# Minibinder design against the ZBTB7B BTB domain

The target was the BTB domain of human zinc finger and BTB domain-containing protein 7B (ZBTB7B).

Target sequence: CDLTIRTQGLEYRTHRAVLAACSHYFKKLFTEGGGGAVMGAGGSGTATGGAGAGVCELDFVGPEALGALLEFAYTATLTTSS

Starting minibinder sequence: SEAALERRLSSILDVMFKLDFSDEQVERILRLILRRLGRGAVAMIRRVLERLARRARREDRRMHRAIVRAIRRYDRAVDDIFNN

The two are predicted to dock like this:
Amino acid sequence: CDLTIRTQGLEYRTHRAVLAACSHYFKKLFTEGGGGAVMGAGGSGTATGGAGAGVCELDFVGPEALGALLEFAYTATLTTSS
Amino acid sequence: SEAALERRLSSILDVMFKLDFSDEQVERILRLILRRLGRGAVAMIRRVLERLARRARREDRRMHRAIVRAIRRYDRAVDDIFNN
Repeated sequence: CDLTIRTQGLEYRTHRAVLAACSHYFKKLFTEGGGGAVMGAGGSGTATGGAGAGVCELDFVGPEALGALLEFAYTATLTTSS
Repeated sequence: SEAALERRLSSILDVMFKLDFSDEQVERILRLILRRLGRGAVAMIRRVLERLARRARREDRRMHRAIVRAIRRYDRAVDDIFNN
């Protein structure tokens, strides 16, 4: 894992490549220089980890919803590629 | 409870669209949810998608269009899984 996502006091270890393949939000976040100050596509999102620090804070998402979504995204990816 | 499940799904799918998941990944995730929950959840999932689309129409045009596309893919996926 090369990325930590923080949301409302919880942390999730994940991979930049997986998120970028699944999500245009993360793809732009990682390719536009981490753009936390200018990554306003989702509104008020603060994305410190996208700047190469390895930590991304997602204050606009709840931890339970994010955790479940990541599980589904990884499961869907694994069952498709292998 | 069914109400708790619908609320949980609404939260999960809302995050998925806010993070702008690709159309292909959205479809894969919706198919996975359908397989896990079965035929009885078809209407509930669609209600969630429709509610999210209506909410997004007022807040985020890009998200609204992505949800509308997802509903079309969802309807096709339901036909594929349960009618063929």

All structures and binding effects described here were computed rather than measured, so they remain predictions.

## Helix 1 and helix 2 contacts

In round 1, according to the structural model, V15L+Q25M+L32T+R62E left binding about the same as in the starting design, which remained the reference. On binder helix 1, the longer L15 kept valine's contacts with target V61 and L69 and also reached A65 and L66. On helix 2, M25 still lay against target C22 but exchanged glutamine's hydrogen bond to the A73 backbone for a contact with A76. The smaller T32 held target F72 and lost T75, while binder position 62 had no lasting contact in either form. Gains and losses may have cancelled out.

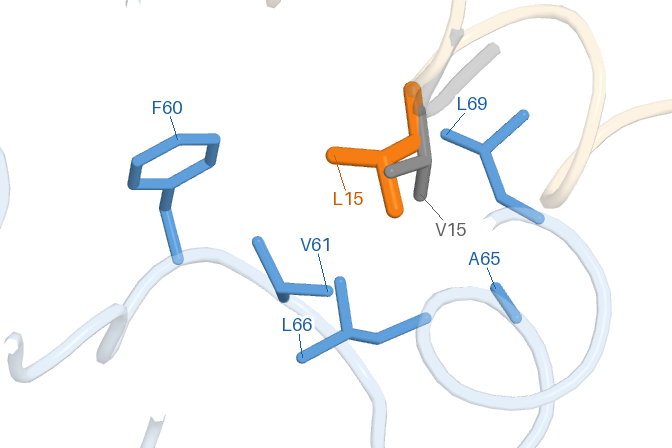
Binder mutation V15L beside target F60, V61, A65, L66 and L69, with the old side chain in gray, the new one in orange and target residues in blue. These views use one predicted model apiece and draw its polar contacts as dashes; a bond that most other predictions lack is treated as absent in the text.

Round 2 altered the binder by S11P+L32I, and its predicted grip on the target tightened. Binder S11 had only grazed target A65, whereas the nonpolar proline ring rested against it. Binder I32 retained leucine's contacts with target F72 and T75 and added A76, which binder R28 now touched as well. Better coverage of these two alanines may have helped, though neither mutation was tested alone. Both were carried into the new reference.

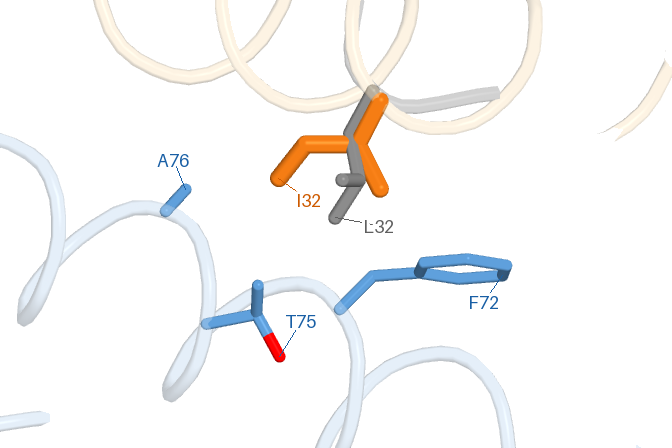
Binder mutation L32I with target F72, T75 and A76.

In round 3, predicted affinity after I12T+Y74F stood about level with that of the reference. Binder I12 had lain across target A65, A68, L69 and F72, and the shorter threonine kept all but A65. Position 74, on binder helix 4, made no persistent contact as either aromatic residue. Elsewhere, binder R28 gained a hydrogen bond to target T80, binder D60 touched target A41, and binder Q25 lost a hydrogen bond to target T77. The pair was not retained.

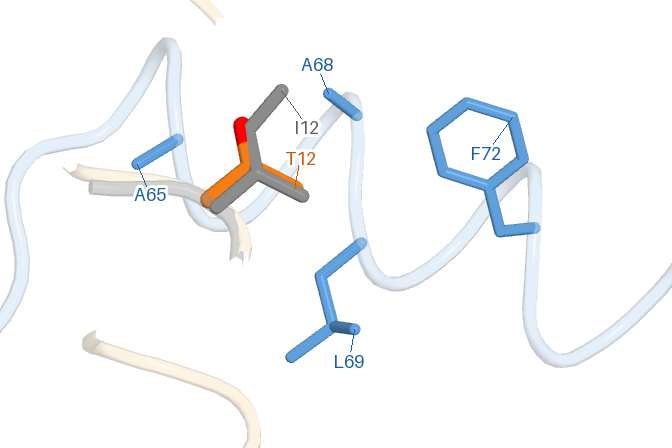
Binder mutation I12T with target A65, A68, L69 and F72.

Round 4 tested I12T alone, which in the model left binding essentially unaffected. Threonine again gave up target A65 while staying against A68, L69 and F72, and binder R28 lost a contact with target T80. Threonine is branched like isoleucine and still offers a methyl group, which was apparently enough for this patch. The reference kept I12.

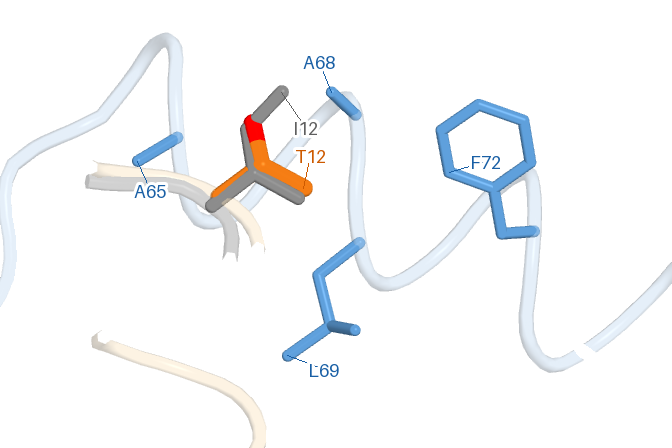
Isoleucine and threonine at binder position 12 (I12T), next to target A65, A68, L69 and F72.

Round 5 changed the binder by I33M, which tightened its modelled hold on the target. This helix 2 residue touched target F72 both before and after, and the only other change was that binder I12 lost its contact with F72. The contacts therefore did not explain the gain, although a flexible, unbranched methionine may fit an aromatic ring more comfortably than isoleucine does. I33M joined the reference.

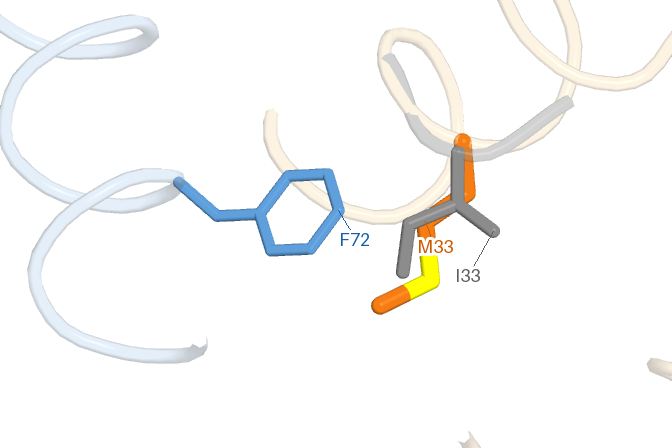
Binder mutation I33M beside target F72.

In round 6, computed affinity after V15A+Q25I stood above that of the reference. Binder A15 kept target V61 but no longer reached L69. Binder I25 stayed against target C22 and gave up glutamine's hydrogen bonds to T77 and the A73 backbone. Nearby, binder R28 gained a hydrogen bond to the target A76 backbone, while binder I29 and R36 lost contact with target A73 and F72, respectively.

A polar side chain must shed water to form hydrogen bonds at an interface, so those of glutamine may have been worth little. That would also fit the neutral result of round 1, where methionine replaced it. The effects of V15A and Q25I were not separated, and both went forward.

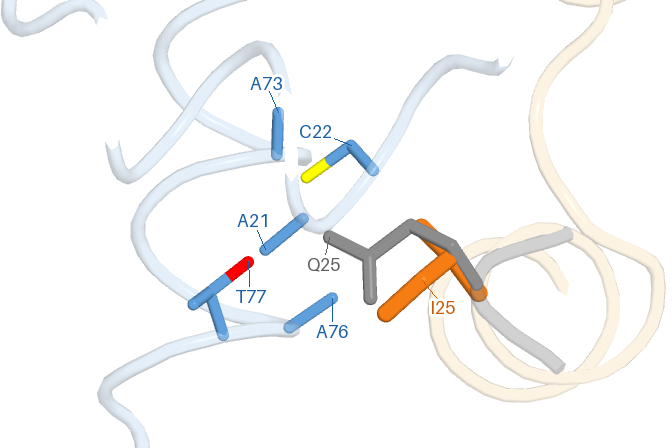
Binder mutation Q25I among target A21, C22, A73, A76 and T77.

## The margins of the interface

In round 7, the structural model indicated that P11M made little difference to binding. Proline had rested on target A65, which methionine only brushed. Binder I12 also lost A65, while binder R8 formed a salt bridge with target E64. Either the new charge pair made up for the lost packing, or covering A65 mattered little, as round 4 had suggested. P11 stayed in the reference.

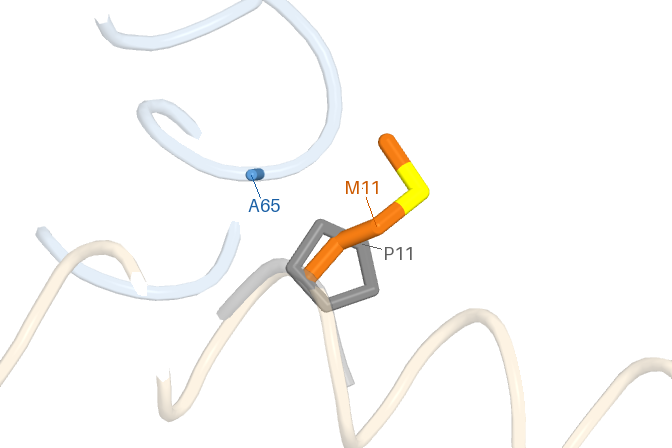
Binder mutation P11M next to target A65.

Round 8 altered the binder by L37G, and its predicted grip stayed much as it was. Neither residue at this helix 2 position made a lasting contact with the target. Glycine usually destabilizes a helix, but any such cost did not show in the modelled binding. The mutation was not kept.

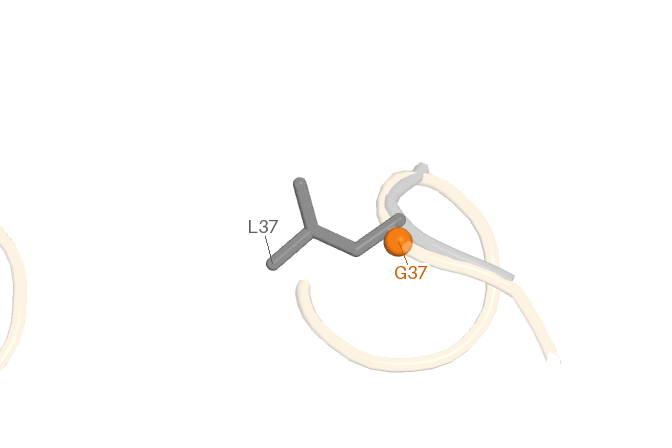
Binder mutation L37G, with no target residue near enough to be drawn.

## The binder loop and the adjoining turns of helix 2

In round 9, expected affinity after F21Y+I29N fell far below that of the reference. Binder F21, in the loop between helices 1 and 2, had nestled among target C22, S23, L69 and A73, and binder I29 had lain against target F72. The mutant could not be placed reliably on the target, so its contacts were unknown. Both mutations brought polar groups to largely nonpolar contacts, where a hydroxyl or amide would probably be costly to bury. Either could have caused the loss, and both were discarded.

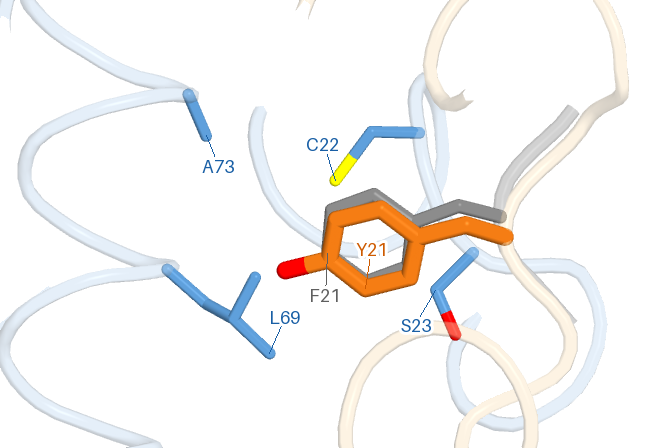
Binder mutation F21Y with target C22, S23, L69 and A73.

In round 10, according to the model, D20S+F21V greatly decreased binding. Binder S20 behaved like the aspartate before it, lying against target H24 and forming a backbone-to-backbone hydrogen bond with it. Binder V21, however, lost target L69 and A73 and only skimmed C22 and S23. New contacts from binder L19, R28 and R36, to target V61, T80 and F72 respectively, did not compensate. The likeliest cause was that valine could not fill the space left by the phenyl ring, though F21V was not tested alone. The reference was unchanged.

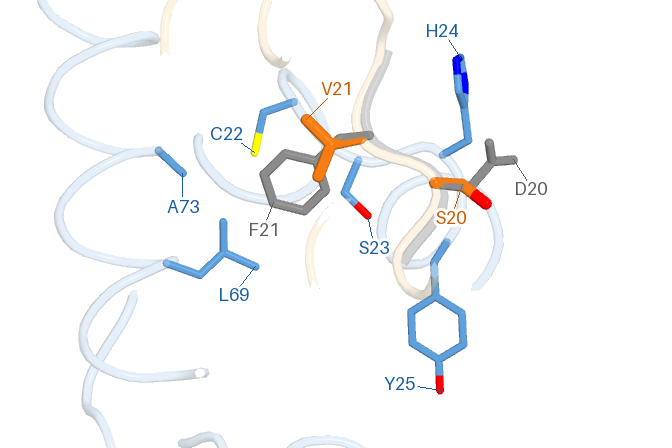
Binder mutations D20S+F21V with target C22, S23, H24, Y25, L69 and A73.

Round 11 introduced D20W+I29V, leaving the binder's computed grip about where it had been. Binder W20 kept both the packing and the backbone hydrogen bond with target H24. That bond needs no particular side chain, which may explain why aspartate, serine and tryptophan all supported it. Binder V29 still reached target F72 despite being shorter than isoleucine, and binder R28 gained a hydrogen bond to target T80. Neither mutation was adopted.

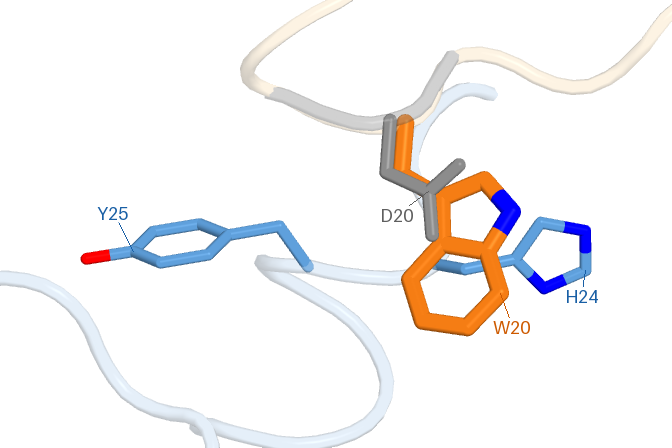
Binder mutation D20W beside target H24 and Y25.

In round 12, predicted affinity after I25F+I29V stood below that of the reference. Binder I25 had touched only target C22, whereas F25 also reached F72 and A73, and binder V29 kept target F72. Binder L19 and D20 gained contacts with target V61 and Y25, respectively. Against this, binder F21 lost target A73, binder P11 lost target A65, and binder R28 lost its hydrogen bond to the target A76 backbone.

Since I29V had been tolerated in round 11, I25F was the more likely cause. Its bulky ring may have made its own contacts at the expense of binder F21 and R28. The pair was dropped.

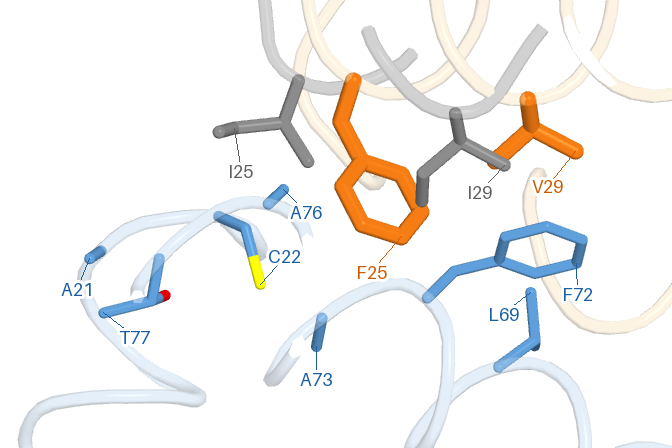
Binder mutations I25F+I29V among target A21, C22, L69, F72, A73, A76 and T77.

## Helix 1 and positions outside the contact surface

In round 13, the model showed S10A+I12T+A41Q+Y74F increasing binding slightly. Only binder position 12 was in steady contact, and threonine once more kept target A68, L69 and F72 while releasing A65. Binder P11 lost target A65 too. Binder positions 10, 41 and 74, on helices 1, 3 and 4, had no lasting target contact before or after. I12T had been neutral in an earlier background, with or without Y74F, so S10A or A41Q may have contributed indirectly, but the contacts did not account for the small gain. All four mutations entered the reference.

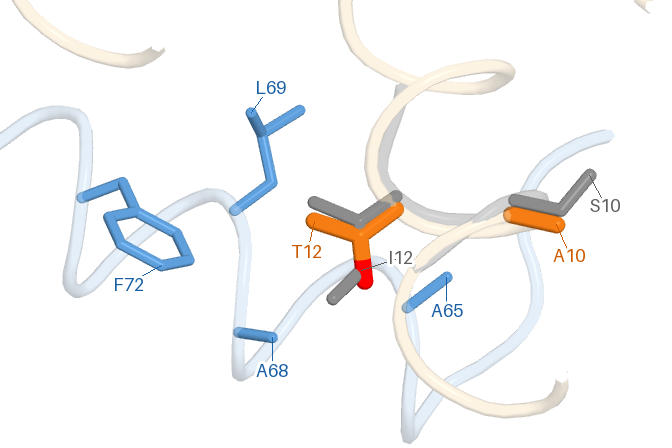
Binder mutations S10A+I12T with target A65, A68, L69 and F72.

Round 14 changed the binder by A43G, and its expected hold on the target remained about the same. This helix 3 position did not engage the target as either alanine or glycine. Elsewhere, binder S22 gained a contact with target H24, and binder R28 both touched and hydrogen-bonded to target T80, without evident benefit. The reference kept A43.

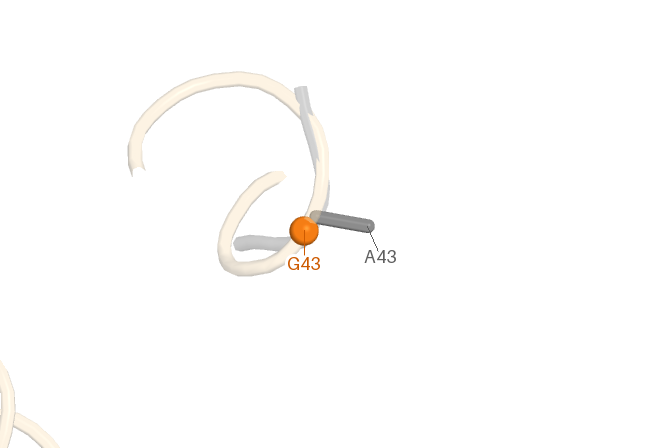
Binder mutation A43G, with no target residue close enough to appear.

In round 15, modelled affinity after R8Y+T12I+M16I+Q41A stood below that of the reference. Binder Y8 reached target A68, whereas arginine had made no stable contact. The restored binder I12 regained target A65, as did P11, and binder I16 touched target L69 just as methionine had. Binder position 41 stayed out of contact. Binder I25 also gained target A76, and binder R28 formed a hydrogen bond to target T80.

These added contacts did not explain the decline. Position 12 had accepted both residues before, so suspicion fell on the new tyrosine, the stiffer branched side chain at position 16, or the reversal of A41Q. None was isolated, and the set was rejected.

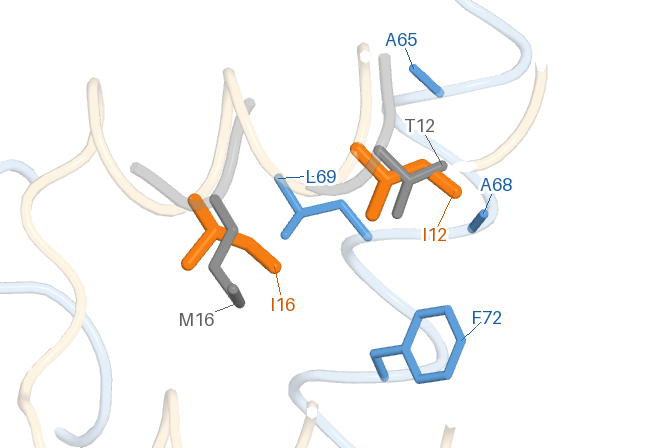
Binder mutations T12I+M16I with target A65, A68, L69 and F72.

## The interface as a whole

The best design was the reference from round 13, which was predicted to bind far better than the starting design. It carried S10A+S11P+I12T+V15A+Q25I+L32I+I33M+A41Q+Y74F, and its interface was modelled with confidence.

Final sequence: SEAALERRLAPTLDAMFKLDFSDEIVERILRIMLRRLGRGQVAMIRRVLERLARRARREDRRMHRAIVRAIRRFDRAVDDIFNN

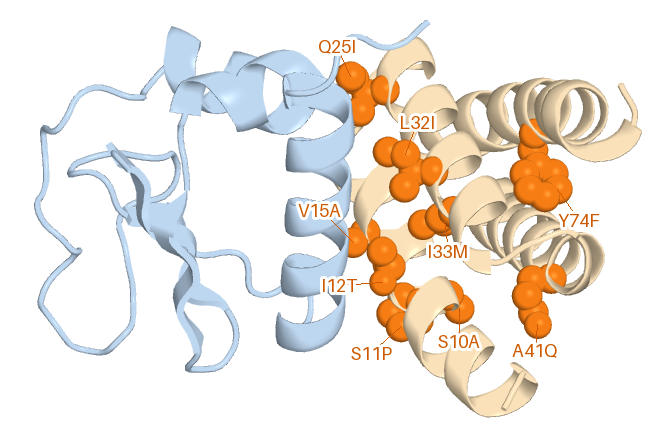
The whole final complex, with the target in pale blue, the binder in pale orange and the side chains that differ from the start as orange spheres.

The predictions favored a binder that held target residues 22 to 24 through their backbone and set nonpolar side chains around them. Binder L19, D20 and S22 supplied hydrogen bonds to target S23, H24 and C22, respectively, and the side chain at binder position 20 could vary widely. Phenylalanine was favored at binder position 21, between target C22, S23, L69 and A73. Binder L19, which was never varied, covered target Y25, F26, L58 and F60, with binder K18 also against F60.

On binder helix 2, the predictions favored medium-sized hydrophobic residues: I25 against target C22, and I29, I32 and M33 around target F72. M33 had the clearest individual support, and valine appeared acceptable at position 29. At the edges, binder R28 hydrogen-bonded to the target A76 backbone and binder R36 formed a salt bridge with target E71. Helix 1 accepted threonine or isoleucine at position 12 and a residue as small as alanine at 15, with methionine the safer choice at 16.

The changes to avoid, each inferred from combined mutations, were a smaller or more polar residue at binder position 21, a polar one at 29 and a bulky aromatic at 25. Extra contacts with target A65 or T80 brought no consistent predicted gain, so the models favored preserving the fit of the loop and the packing around target F72 over simply enlarging the interface.